The target was an archease domain-containing protein from Actinomycetes.

Target sequence: MSRGHRSLGHTADIVLQAWAPSRDECLAEAVIALVESFADTSGRRAEWSRAADLPAGTDQDTLLAALDEVIFILDTEGAVPVSVRTERTPGGLRLDLGLVALDKVQLTGTPPKAITLHGLRFGRIDSGWSCEVIVDI

Starting minibinder sequence: DEEEAKFIKEMKDILRKRLREIRKEIYRLAREARSSGGDIRELEKLLRKYAKLLKFFYVLKREYAKEKR

A model of the two together, with the target as the first chain:
Amino acid sequence: MSRGHRSLGHTADIVLQAWAPSRDECLAEAVIALVESFADTSGRRAEWSRAADLPAGTDQDTLLAALDEVIFILDTEGAVPVSVRTERTPGGLRLDLGLVALDKVQLTGTPPKAITLHGLRFGRIDSGWSCEVIVDI
Amino acid sequence: DEEEAKFIKEMKDILRKRLREIRKEIYRLAREARSSGGDIRELEKLLRKYAKLLKFFYVLKREYAKEKR
Repeated sequence: MSRGHRSLGHTADIVLQAWAPSRDECLAEAVIALVESFADTSGRRAEWSRAADLPAGTDQDTLLAALDEVIFILDTEGAVPVSVRTERTPGGLRLDLGLVALDKVQLTGTPPKAITLHGLRFGRIDSGWSCEVIVDI
Repeated sequence: DEEEAKFIKEMKDILRKRLREIRKEIYRLAREARSSGGDIRELEKLLRKYAKLLKFFYVLKREYAKEKR
């Protein structure tokens, strides 16, 4: 006796949440949350770094730019951040991302392809800042 | 030689910057498509361009590594 079912083509999404006492700390937590959604970076030290200048804009614009920078570095460097520093600049915010090669960490999930624009939230809450992001994998 | 390596590095750096700008444009077009029924053909064209240029970027990375050895 045969039984069957079928599901036709679908891209899985994941939801990331991050929080911290300050905006820039929350942004850093979101970057690490994205990396840790698909890789175990425990105990890894950065082997090189990249700086990215994020343009001024809404809080959501800044979050999108930061997280897409992670994907861009994955695409172009084969690497993921294991540390995040932030610095305010006249033009906006500068990220200094400490990187490790992806082939030196354990993959635990599907690497991201893009940040989904709907449902993107980054803002103040009673205890500090929080964000929620949907990632297309 | 040093002059060839410098040239390849310059090309690689320019292409990296262009790849970043293309990603920004991809998100701009995606936002427009969501809000106004924008032209998805232009978005698809840009995604193909990104993929092609990313492949070329990896060619330049490999050529740069050869010249530095």

All structures and binding effects described here were computed, and none was measured in a laboratory.

The first variant put glutamine in place of both Arg23 and Phe57 of the binder. Arg23, in helix 1, had formed salt bridges with target Asp68 and Asp75 and lain against Ile71 and Phe72, while Phe57, in helix 2, had touched target Thr76. Together the swaps pushed predicted binding far downward. No reliable binding geometry emerged. Losing the salt bridges was a plausible cause, though the two swaps could not be judged separately.

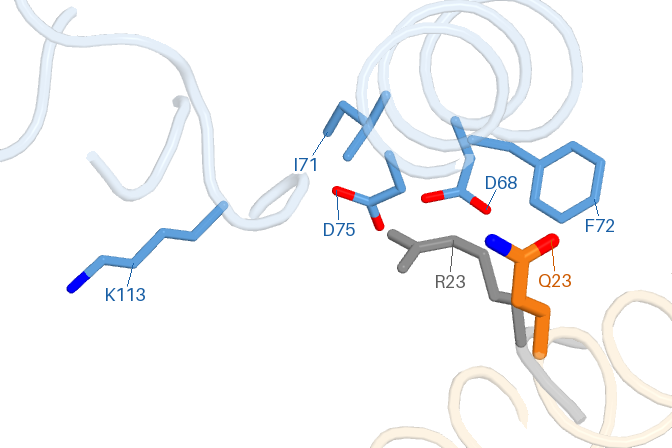
Glutamine (orange) in place of binder Arg23 (gray), overlaid on the earlier pose, with target Asp68, Ile71, Phe72 and Asp75 (blue). Each close-up shows one of several predicted models, with close polar atoms joined by dashes; the text goes by what most predictions agree on, which may be fewer bonds.

Next came phenylalanine in place of Leu19, a helix 1 residue that had grazed target Phe72 and Thr76. Incorporating it was predicted to reduce affinity greatly. The binder could no longer be placed with confidence, perhaps because the rigid ring needed more room than the leucine had occupied.

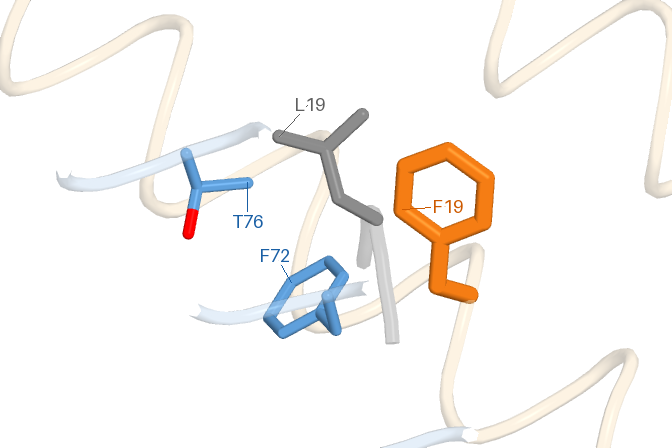
Phenylalanine in place of binder Leu19, with target Phe72 and Thr76.

Isoleucine was tried in place of Arg20, which had reached from helix 1 to pair with target Glu69 and rest on Phe72. Relative to the best design so far, still the starting sequence, the swap made the modelled interaction much weaker. The binder's position became uncertain. A short, branched hydrocarbon could not replace the salt bridge, which probably mattered.

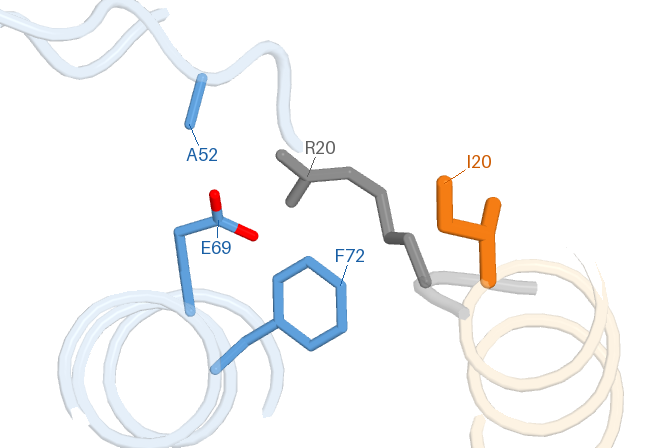
Isoleucine in place of binder Arg20, with target Ala52, Glu69 and Phe72.

Another variant combined isoleucine in place of Arg20 with glutamate in place of Arg23. Between them, these arginines had paired with target Asp68, Glu69 and Asp75. With both swaps present, the target was predicted to be engaged far less well than by the best design so far. No dependable pose was found. Besides removing the salt bridges, the swaps presumably set a negative charge against an acidic surface.

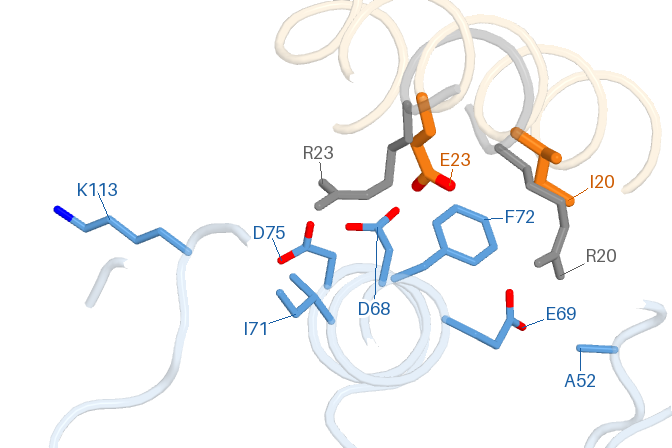
Isoleucine and glutamate in place of binder Arg20 and Arg23, overlaid on the earlier pose, with target Asp68, Glu69, Phe72 and Asp75.

In helix 2, phenylalanine went in place of Leu54, which had leaned on target Asp75. Engineered into the best design so far, it loosened predicted binding sharply. The ring still touched Asp75, and binder Arg16 gained a hydrogen bond to target Thr76. However, binder Tyr50 and Tyr58 lost their hydrogen bonds to Asp75, and binder Tyr27 stopped packing against target Ile115. The extra bulk may have displaced its neighbours.

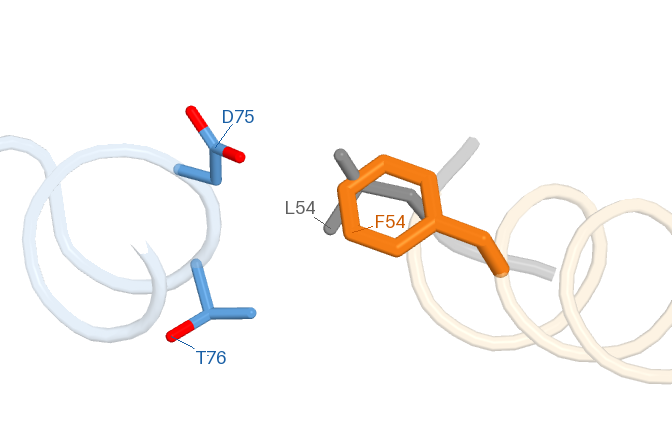
Phenylalanine in place of binder Leu54, with target Asp75 and Thr76.

The next variant carried alanine in place of Arg16 and arginine in place of Tyr58. Arg16, in helix 1, had touched target Phe72 and paired with Glu77, close to the target's positively charged Arg50. Tyr58, in helix 2, had rested on target Asp75 and hydrogen-bonded to its backbone. The pair drove computed binding steeply downward. Ala16 only brushed Phe72, while Arg58 kept the backbone bond and added a salt bridge to Asp75. Binder Arg34 also left target Leu117. Losing the contacts of Arg16 may have outweighed any gain, although neither swap was isolated.

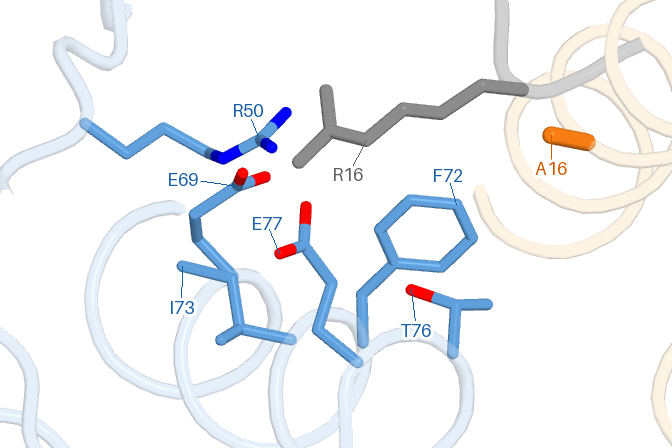
Alanine in place of binder Arg16, with target Arg50, Phe72 and Glu77.

Threonine in place of Arg16, alone, altered the same partner of target Phe72 and Glu77. Incorporating it reduced the expected affinity. Thr16 still lay against Phe72, but the salt bridge was gone, as was the hydrogen bond from binder Lys61 to the backbone of target Thr76. Arginine's contacts were apparently worth more than relief from any repulsion by target Arg50.

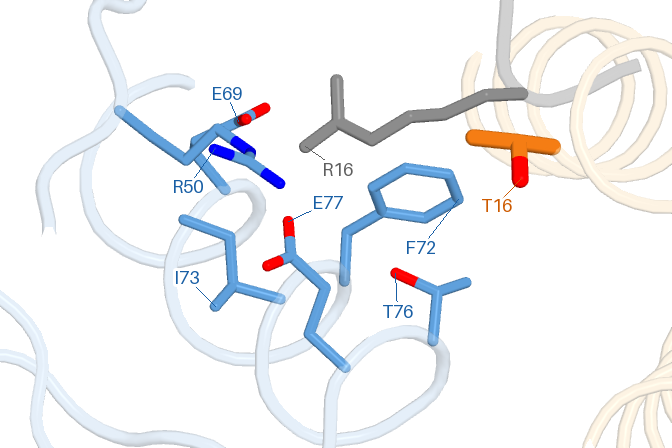
Threonine in place of binder Arg16, with target Arg50, Phe72, Thr76 and Glu77.

Lysine was then put in place of Arg23, the residue spanning target Asp68 and Asp75. Compared with the best design so far, the predicted interaction was far weaker, and no trustworthy arrangement of the complex remained. Positive charge alone seemed insufficient. Arginine's broad, flat guanidinium group could probably serve both carboxylates in a way that lysine's single amine could not.

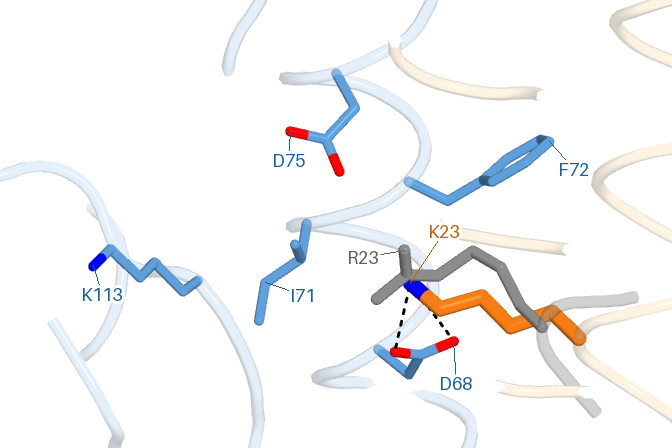
Lysine in place of binder Arg23, with target Asp68, Ile71, Phe72 and Asp75.

Farther along helix 1, isoleucine went in place of Tyr27 and proline in place of Arg34. Tyr27 had nestled against target Leu64, Asp68 and Ile115, hydrogen-bonding to Asp68 and the Ile115 backbone, and Arg34 had touched target Leu117. With these swaps, modelled engagement of the target was much poorer. Ile27 retained only the packing against Asp68, and Pro34 made no lasting contact, although binder Arg31 settled onto target Leu64 and Leu117. Both the missing tyrosine bonds and proline's tendency to break helices could have contributed.

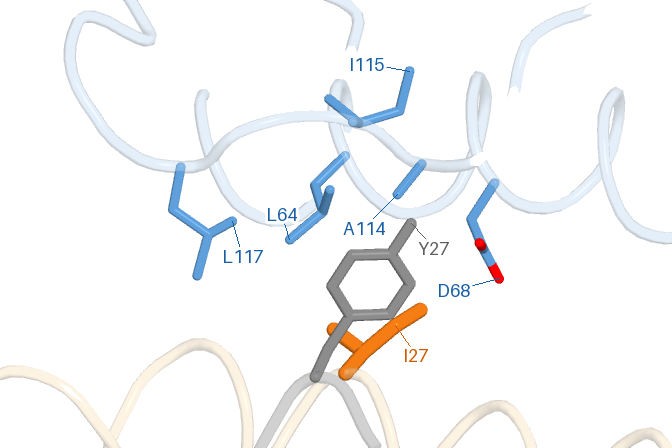
Isoleucine in place of binder Tyr27, with target Leu64, Asp68 and Ile115.

Valine was tried in place of Arg31, a helix 1 residue in light contact with target Asp61, Leu64 and Leu117. Built into the best design so far, it greatly loosened computed binding. Val31 merely skimmed Leu117, and binder Tyr27 lost its packing against target Ile115. Valine's short reach and modest helix propensity may have unsettled this end of the interface.

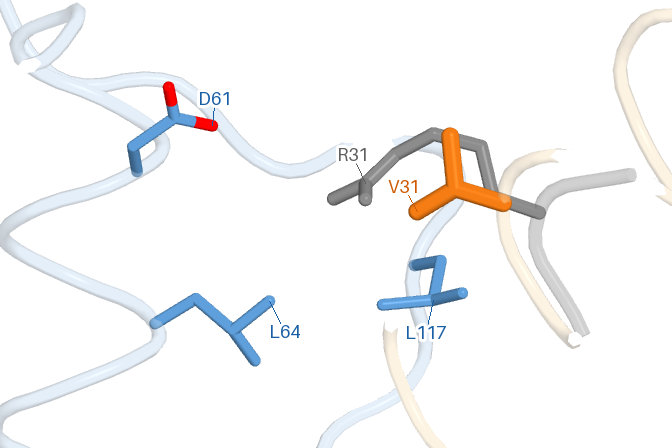
Valine in place of binder Arg31, with target Asp61, Leu64 and Leu117.

A further variant put arginine in place of both Lys6 and Tyr58. Lys6, in helix 1, had made no stable target contact, whereas Tyr58 had touched target Asp75 and bonded to its backbone. The swaps pushed predicted binding upward, and both were carried forward. Arg6 stayed out of the interface, and Arg58 preserved the backbone bond. Binder Arg23 gained packing against target Asp68 and a hydrogen bond to the backbone of target Lys113, while binder Arg31 came to rest on target Leu117. Location made Arg58 the likelier contributor, though it was never tested alone. The result also suggested that alanine at position 16 had been the liability in the earlier pairing with Arg58.

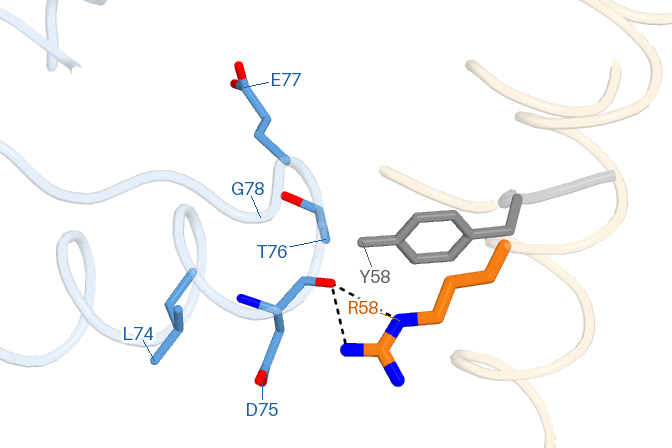
Arginine in place of binder Tyr58, with target Asp75, Thr76 and Glu77.

On this new background, glutamine went in place of Arg34 and histidine in place of Leu54, which had touched target Leu117 and Asp75, respectively. Incorporating them cut predicted affinity severely. Each new residue kept its predecessor's partner, but the contacts just gained by binder Arg23 and Arg31 disappeared. A subtle change in fit may have been responsible, and it could not be assigned to either swap.

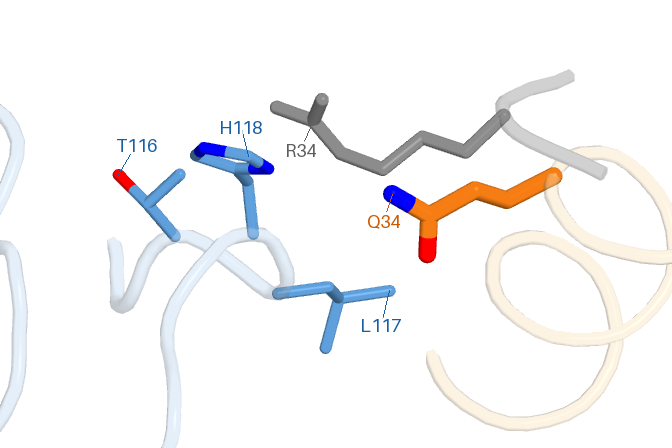
Glutamine in place of binder Arg34, with target Thr116, Leu117 and His118.

Tryptophan was next put in place of Leu47, a helix 2 residue with no persistent target contact. Relative to the best design so far, it made the modelled interaction stronger, and it was kept. Trp47 lay against target Lys113 and Ala114, although binder Arg23 gave up its packing against target Asp68 while keeping the salt bridge. The large indole ring probably helped by covering a target strand that leucine could not reach.

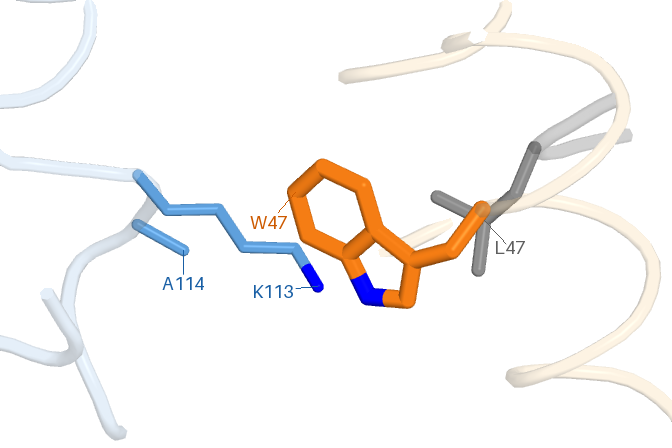
Tryptophan in place of binder Leu47, with target Lys113 and Ala114.

Also in helix 2, histidine went in place of Phe57 and phenylalanine in place of Lys61. Phe57 had rested on target Thr76, and Lys61 had hydrogen-bonded to that residue's backbone. With the pair installed, the target was predicted to be held far less well than by the best design so far. His57 still touched Thr76, but Phe61 found no consistent partner. The lost hydrogen bond was one likely cost, and the smaller, more polar ring at position 57 may have been another.

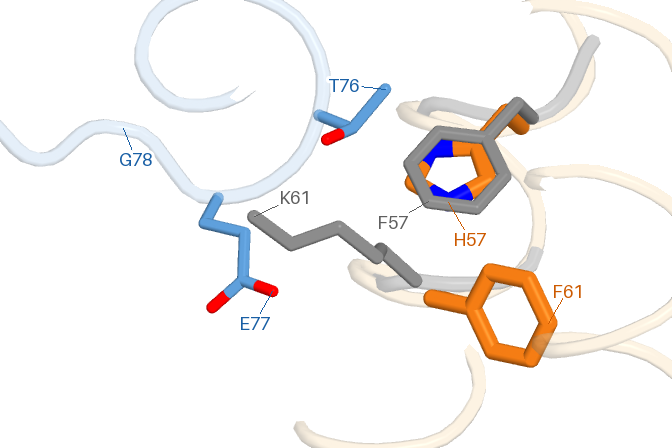
Histidine and phenylalanine in place of binder Phe57 and Lys61, with target Thr76, Glu77 and Gly78.

Phenylalanine in place of Lys61, the partner of the target's Thr76 backbone, was also combined with glutamine in place of Arg69, a terminal residue outside the interface. Engineered into the best design so far, these swaps loosened expected binding markedly. The binder shifted, bringing its Phe61, Tyr27 and Ile40 against target Thr76, Ala65 and His118, respectively, and pairing its Arg34 with target Asp61. Binder Arg23 lost its salt bridge to target Asp75, and the hydrogen bonds to the target backbone at Thr76, Lys113 and Ile115 vanished. Two large declines sharing Phe61 pointed to the lysine's value without proving it.

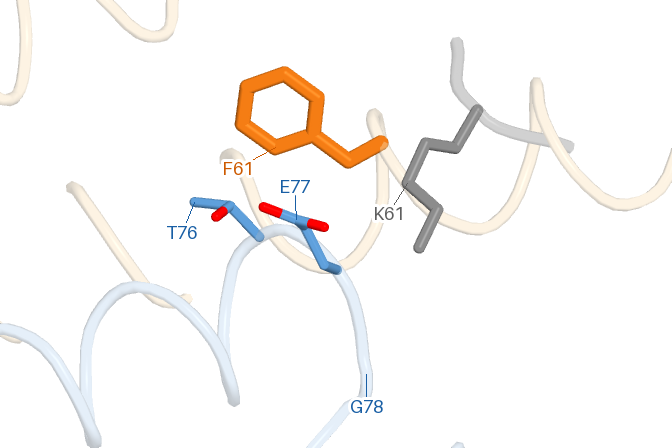
Phenylalanine in place of binder Lys61, with target Thr76, Glu77 and Gly78.

Lysine was tried in place of Arg31, which by then paired with target Asp61 and lay against Leu117. The swap sent predicted binding far downward and left the binder without a well-defined position. Since valine had also fared poorly here, the site appeared to favor arginine's combination of reach and a flat, charged tip.

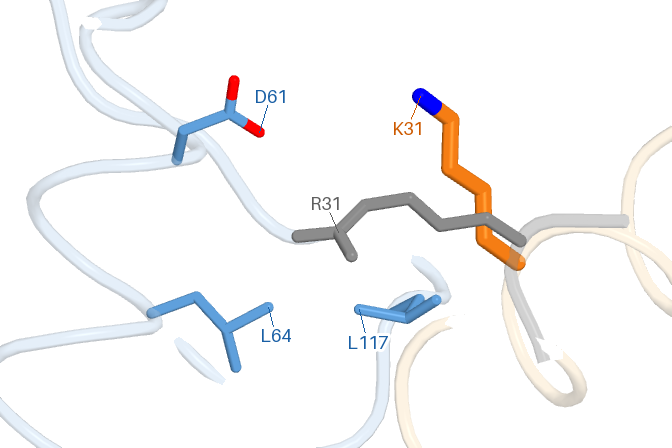
Lysine in place of binder Arg31, overlaid on the earlier pose, with target Asp61, Leu64 and Leu117.

The best design overall carried arginine in place of Lys6 and Tyr58 and tryptophan in place of Leu47. Its interface was modelled with confidence, and it was predicted to bind far better than the starting design.

Final sequence: DEEEARFIKEMKDILRKRLREIRKEIYRLAREARSSGGDIRELEKLWRKYAKLLKFFRVLKREYAKEKR

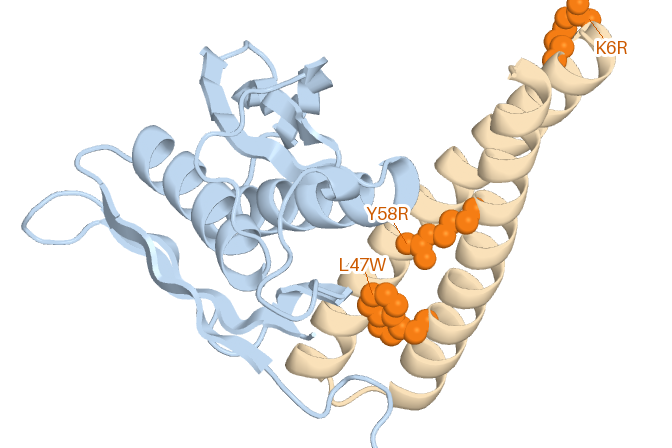
The final complex, with the target in pale blue, the binder in pale orange, and binder Arg6, Trp47 and Arg58 as orange spheres.

The predictions favored a row of arginines along helix 1, facing the target's acidic side chains: Arg16 for target Glu77, Arg20 for Glu69, Arg23 for Asp68 and Asp75, and Arg31 for Asp61. The first three joined binder Leu19 around target Phe72. Binder Tyr27 supplied both packing and hydrogen bonds, while Ala30, Arg31 and Arg34 covered target Leu117.

On helix 2, they favored a large aromatic residue at position 47 against target Lys113 and Ala114, with nonpolar Leu54 and Phe57 against target Asp75 and Thr76. Binder Tyr50, Arg58 and Lys61 offered hydrogen bonds to those same two target residues. The predictions argued against shortening the arginines in the row, even to lysine at positions 23 and 31, and against phenylalanine at 19 or 54. On the weaker evidence of paired swaps, they also discouraged proline within helix 1 and removing the hydrogen-bonding groups at 27 and 61.